Student: What surface of the target does this nanobody cover?

Tutor: A mostly helical face of a UPF0033 domain-containing protein, along with a short loop. It offers both nonpolar and charged side chains. The structures and binding effects we discuss all come from computation, with no measurement behind them.

Student: Here is the target: MKVEVCEVGLGRYKLEILGLPCPYPTLYTIKTLEEIREGEVLEVIFDNQPSTKTIQEAVIKRGHEVLSVERLNEALWRIVIKKTSPRK

And the starting nanobody: QVQLQESGGGLVQAGGSLRLSCAASGSISSFIFMGWYRQAPGKEREFVAAIFGSGTTVYADSVKGRFTISRDNAKNTVYLQMNSLKPEDTAVYYCAVFEDSPGFDEYWGQGTQVTVSS

Numbering runs sequentially along each chain, without an antibody scheme. What does I32Y do? The binder's Ile32, in CDR1, rests on the target's Leu27.

Tutor: Predicted affinity is lower. Tyrosine touches Leu27 and also the target's Thr26, but its broad ring may fit this helix less well than an aliphatic chain.

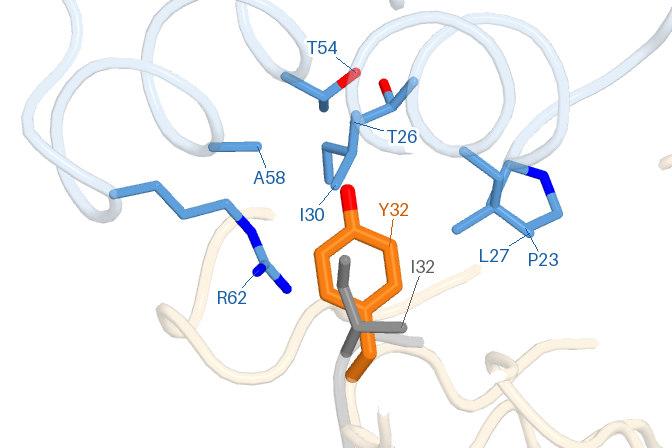
I32Y near the target's Thr26 and Leu27, with the old side chain gray, the new one orange and target residues blue. These views use one predicted model apiece and draw its polar contacts as dashes; the discussion ignores those that don't recur across predictions.

Student: And D100Q, in CDR3? The aspartate forms salt bridges with the target's Lys61 and Arg62.

Tutor: It lowers predicted affinity. Glutamine manages only a hydrogen bond to Arg62, and new contacts elsewhere apparently cannot repay the lost charge pairing.

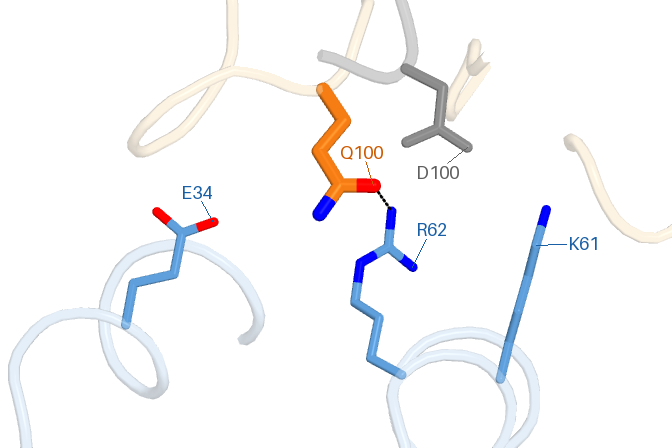
D100Q with the target's Lys61 and Arg62.

Student: What about F33L? This CDR1 phenylalanine lies against the target's Cys22 and Pro23.

Tutor: Predicted affinity falls. Leucine reaches only Pro23, and with nothing gained nearby, the thinner packing may be the cost.

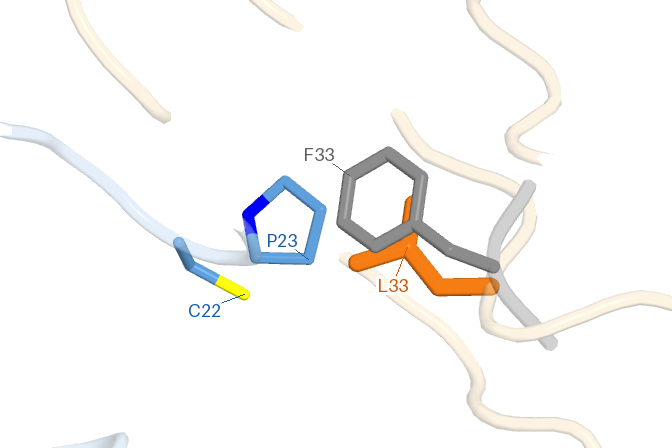
F33L with the target's Cys22 and Pro23.

Student: In CDR2, Val58 touches the target's Pro50. How does V58L fare?

Tutor: Predicted affinity is much lower. Leucine still touches Pro50, so the contacts don't explain the drop. Perhaps the space favors a shorter side chain.

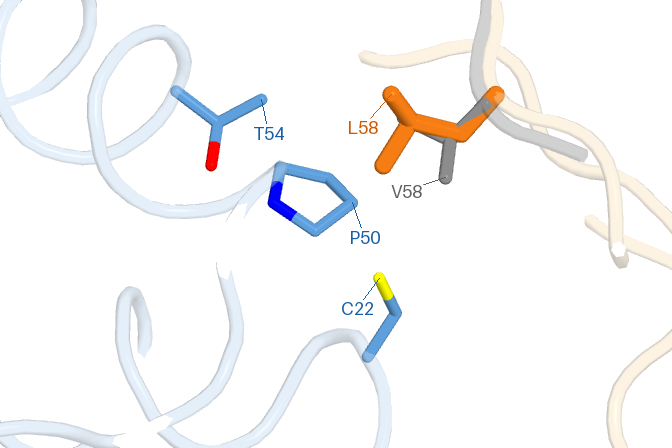
V58L with the target's Cys22, Pro50 and Thr54.

Student: Take F33Y/F98S. Phe33 meets the target's Cys22 and Pro23, while Phe98, in CDR3, covers its Pro23, Tyr24 and Leu27.

Tutor: This mutant has far lower predicted affinity. Tyr33 touches Pro23 and Leu27, and Ser98 keeps only Leu27. Lost nonpolar bulk or an awkward hydroxyl could matter, but the two edits can't be separated.

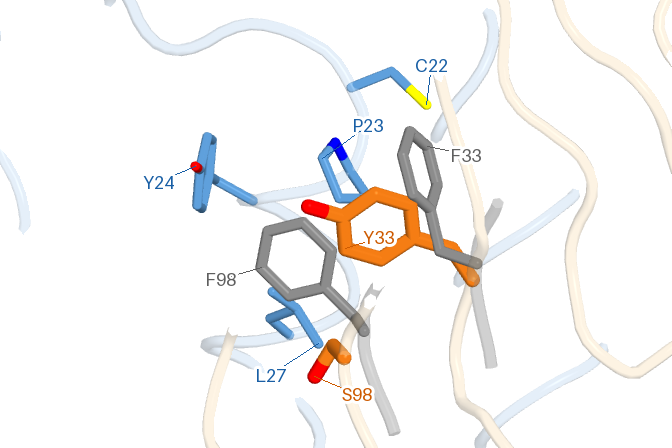
F33Y/F98S with the target's Cys22, Pro23, Tyr24 and Leu27.

Student: What of E106I? That CDR3 glutamate hydrogen-bonds to the target's Tyr24.

Tutor: Predicted affinity drops sharply, and no reliable binding arrangement emerges. Isoleucine's side chain cannot accept a hydrogen bond, so an anchor is probably lost.

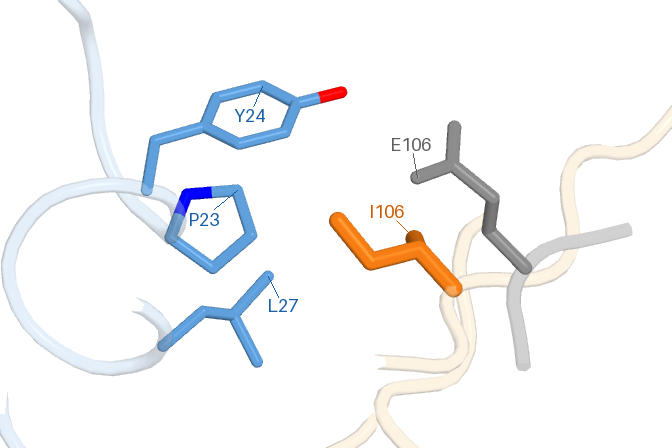
E106I with the target's Pro23, Tyr24 and Leu27.

Student: How about S54H/G103Q? Ser54, in CDR2, hydrogen-bonds to the target's Glu57, and Gly103, in CDR3, just grazes its Lys31.

Tutor: Together they lower predicted affinity. Histidine keeps the bond and also leans on Glu57, while glutamine finds no consistent partner. The contacts show no clear cause, and either edit could be responsible.

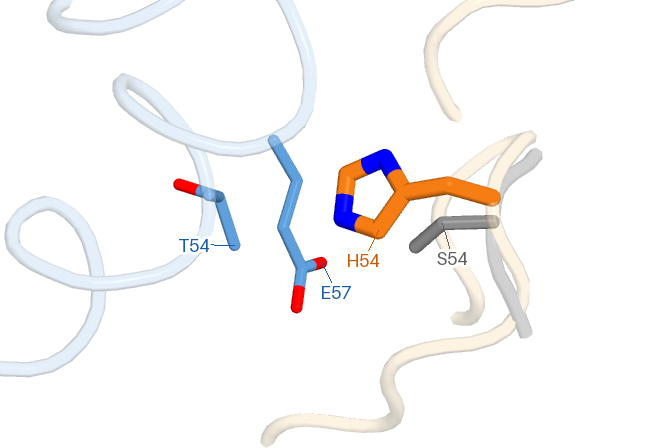
S54H with the target's Thr54 and Glu57.

Student: And T56N? This CDR2 threonine sits against the target's Lys53 and hydrogen-bonds to its Glu57.

Tutor: Predicted affinity is much lower. Asparagine keeps both partners, although the binder's Phe52 loses the target's Pro23. Threonine's compact, branched shape may seat the loop better.

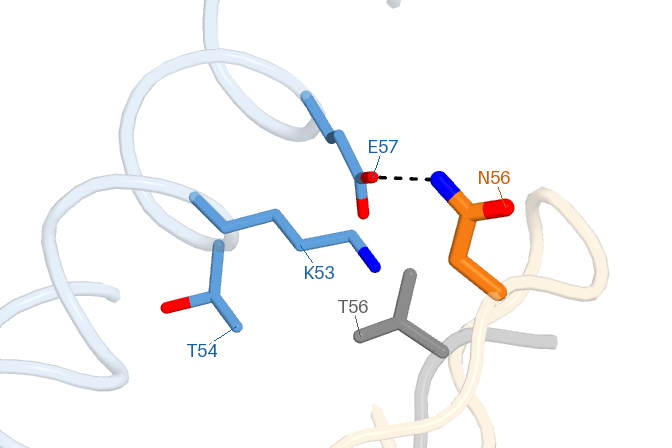
T56N with the target's Lys53, Thr54 and Glu57.

Student: What does F98L do, replacing the ring over the target's Pro23, Tyr24 and Leu27?

Tutor: Predicted affinity is about unchanged, so the starting design remains the current lead. Leucine holds only Leu27, but the binder's Ile32, Phe52 and Phe104 pick up contacts that may compensate.

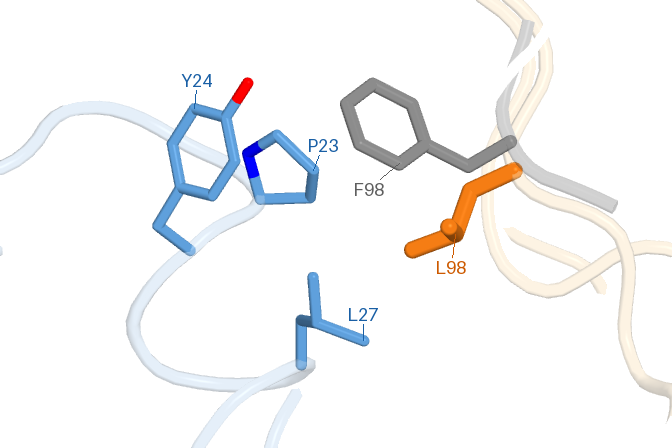
F98L with the target's Pro23, Tyr24 and Leu27.

Student: Phe52, in CDR2, contacts the target's Cys22, Pro23 and Thr54. What happens with F52Y?

Tutor: Predicted affinity is higher, and this mutant becomes the current lead. Tyrosine keeps Pro23 and Thr54 but loses Cys22. Its hydroxyl shows no new hydrogen bond, leaving the gain unexplained.

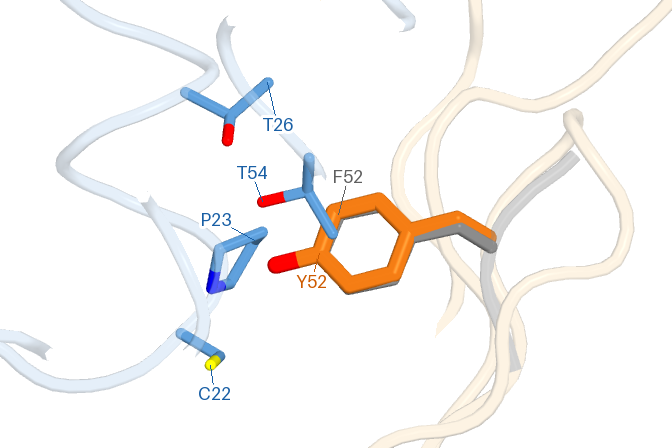
F52Y with the target's Cys22, Pro23, Thr26 and Thr54.

Student: On that background, what about I32L/F33S? Ile32 touches the target's Leu27, and Phe33 its Cys22 and Pro23.

Tutor: Predicted affinity rises, and both edits join the current lead. Leu32 spans the target's Pro23, Leu27 and Ile30, while Ser33 keeps Pro23. The binder's Phe47 and Val58 also gain contacts on the target's loop. A smaller neighbor may let leucine settle onto this nonpolar patch, though neither edit can be credited alone.

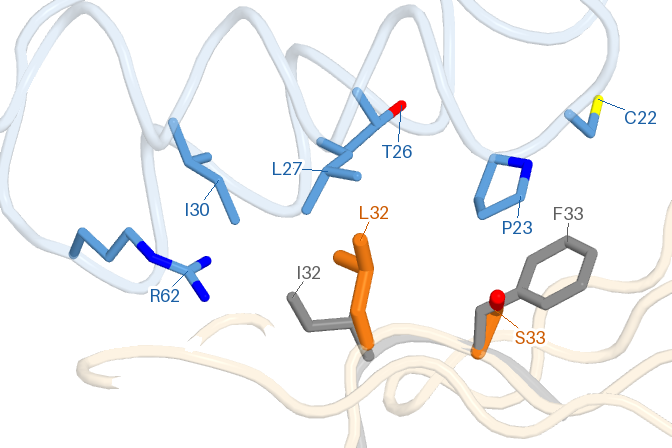
I32L/F33S with the target's Cys22, Pro23, Leu27 and Ile30.

Student: And Y52S, where the tyrosine lies on the target's Pro23 and Thr54?

Tutor: Predicted affinity is far lower, with no trustworthy placement of the binder. Serine is probably too small to cover the surface the ring did.

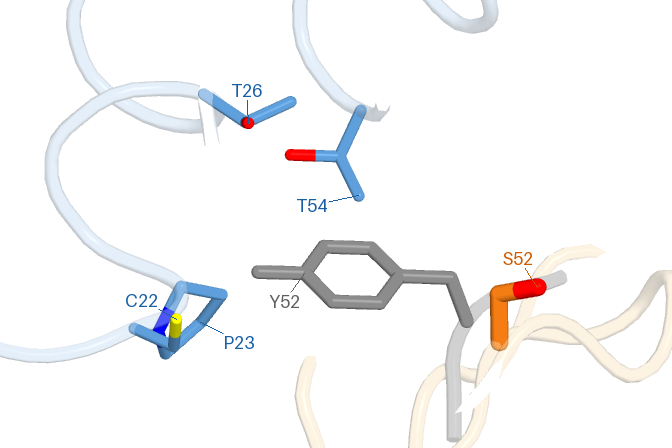
Y52S laid onto the earlier design's pose, with the target's Pro23 and Thr54.

Student: In CDR3, Phe104 now spreads across the target's Leu27, Ile30, Lys31 and Glu34. What does F104P do?

Tutor: It greatly lowers predicted affinity, and the complex becomes uncertain. Proline removes a broad nonpolar surface and constrains the backbone, and either could disrupt the fit against this helix.

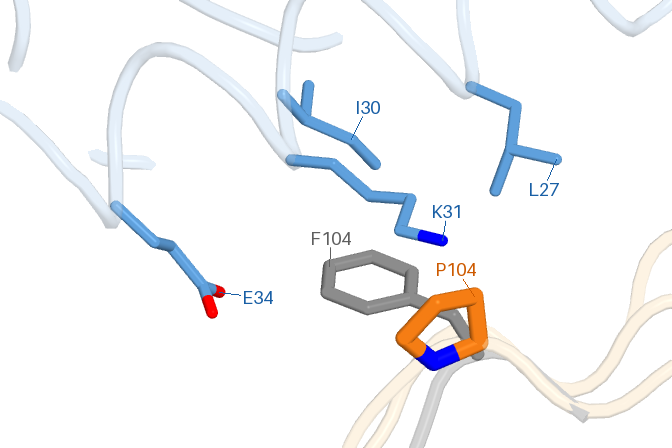
F104P laid onto the earlier design's pose, with the target's Leu27, Ile30, Lys31 and Glu34.

Student: How does D100I fare? In the current lead, Asp100 forms a salt bridge with the target's Arg62.

Tutor: Predicted affinity falls steeply. Isoleucine lies on the target's Leu27 and Ile30 instead, and the binder's Phe104 loses Ile30 and Glu34. As with glutamine, losing the negative charge seems costly.

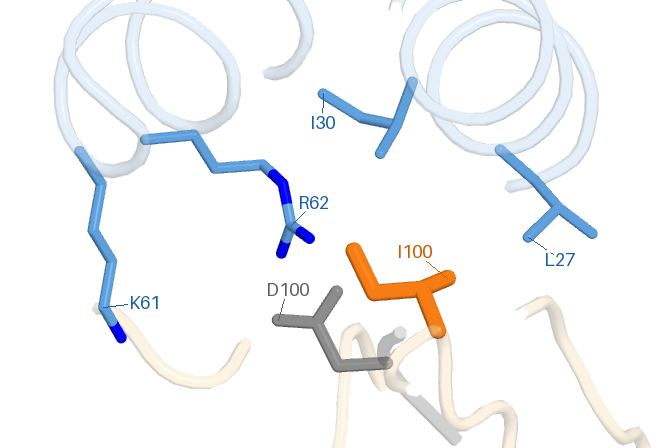
D100I with the target's Leu27, Ile30, Lys61 and Arg62.

Student: What about T56N in the current lead, where Thr56 still meets the target's Lys53 and Glu57?

Tutor: Predicted affinity is lower here too, though less severely. Asparagine preserves the packing and the hydrogen bond, so the contacts give no explanation. Shape remains a plausible guess.

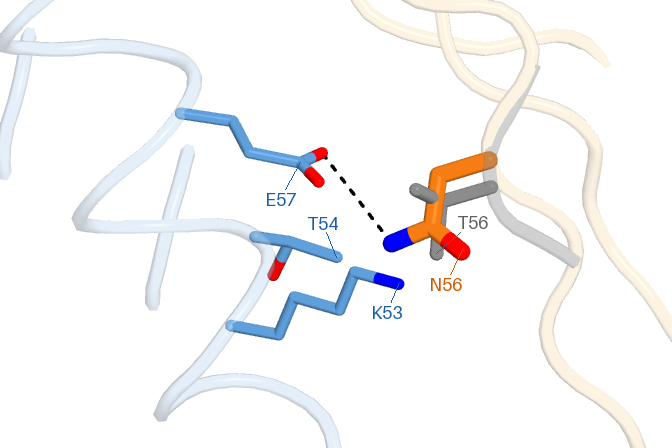
T56N with the target's Lys53 and Glu57.

Student: Consider Y52F/G103P. Tyr52 touches the target's Pro23 and Thr54, and Gly103 has no lasting partner.

Tutor: The pair gives higher predicted affinity and is carried into the current lead. Phe52 contacts the target's Cys22, Pro23, Thr26 and Thr54. Pro103 makes no consistent contact but might stiffen CDR3. Since tyrosine was favored earlier, we can't assume that reversing it supplies the gain.

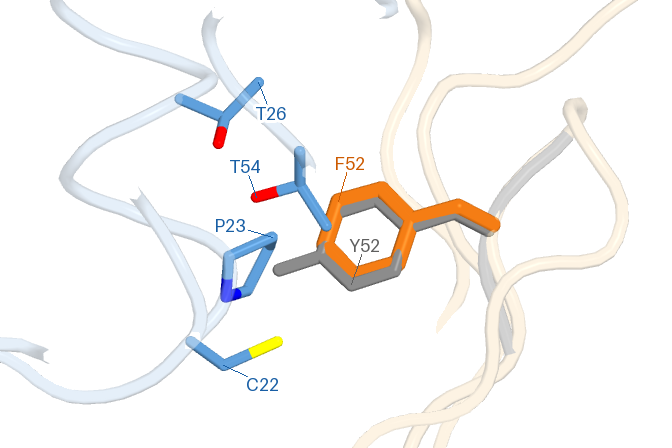
Y52F with the target's Cys22, Pro23, Thr26 and Thr54.

Student: And A50G? This CDR2 alanine only brushes the target's Cys22.

Tutor: Predicted affinity is much lower, and no dependable bound structure appears. So faint a contact hardly accounts for that. Glycine may loosen the strand or leave a gap.

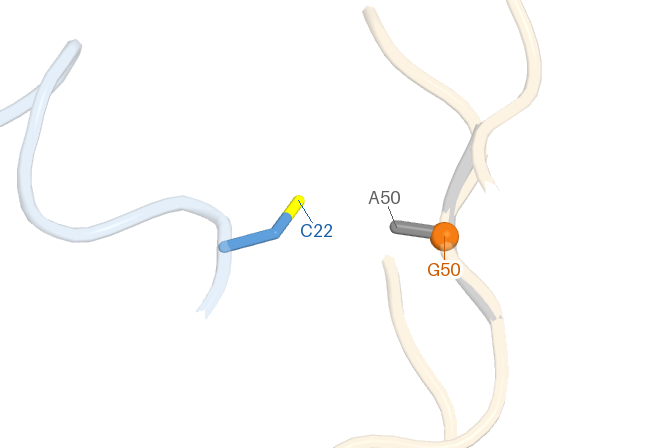
A50G laid onto the earlier design's pose, with the target's Cys22.

Student: What does F52T do, replacing the ring against the target's Cys22, Pro23, Thr26 and Thr54?

Tutor: Predicted affinity drops a long way, and the binder's position is unresolved. Like serine, threonine probably cannot fill the space an aromatic ring occupies.

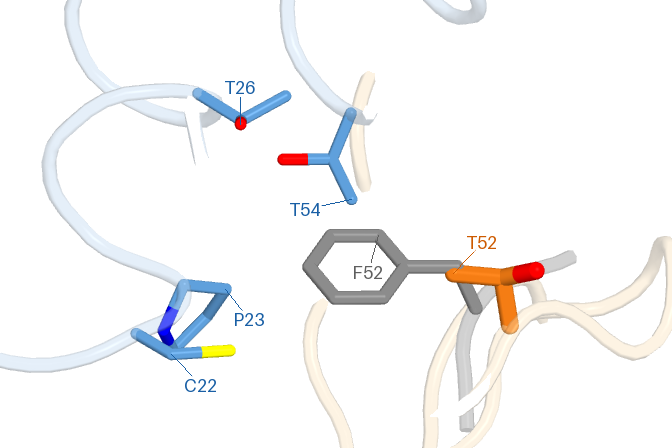
F52T laid onto the earlier design's pose, with the target's Cys22, Pro23, Thr26 and Thr54.

Student: Which design comes out best overall?

Tutor: The one carrying I32L/F33S/G103P, with position 52 back at phenylalanine. Its predicted affinity is far higher than the starting design's, and its interface is modelled with confidence.

Its sequence is: QVQLQESGGGLVQAGGSLRLSCAASGSISSFLSMGWYRQAPGKEREFVAAIFGSGTTVYADSVKGRFTISRDNAKNTVYLQMNSLKPEDTAVYYCAVFEDSPPFDEYWGQGTQVTVSS

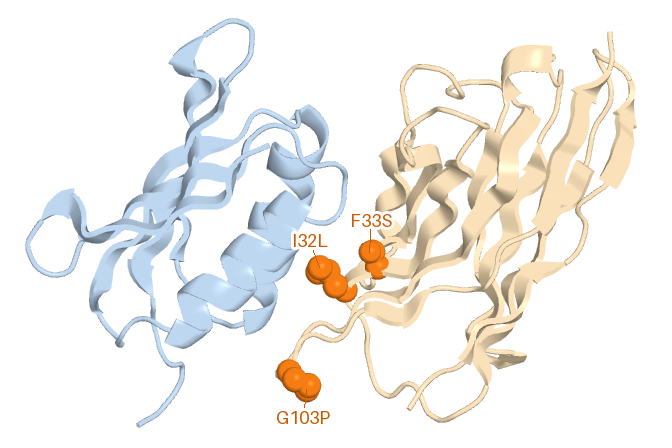
The whole final complex, with the target pale blue, the binder pale orange and side chains that differ from the start as orange spheres.

Student: So what does this target want from a binder?

Tutor: The predictions favor nonpolar cover over the target's Cys22, Pro23, Leu27 and Ile30. The binder supplies an aromatic ring at 52, Phe104 along the helix, and Leu32 paired with a small Ser33. Position 98 tolerates phenylalanine or leucine, and Pro103 is supported only alongside Phe52.

Around that patch, they favor Asp100 facing the target's Lys61 and Arg62, Glu106 bonding to its Tyr24, and Ser54 and Thr56 bonding to its Glu57. The binder's framework Tyr37 and Phe47 also hold the target's Cys22, but neither was varied.

They disfavor small residues at binder position 52, loss of charge at 100, isoleucine at 106, proline at 104 and tyrosine at 32. Even modest swaps away from Ala50, Thr56 and Val58 lower predicted affinity, so a retained contact is no guarantee of an equally good fit.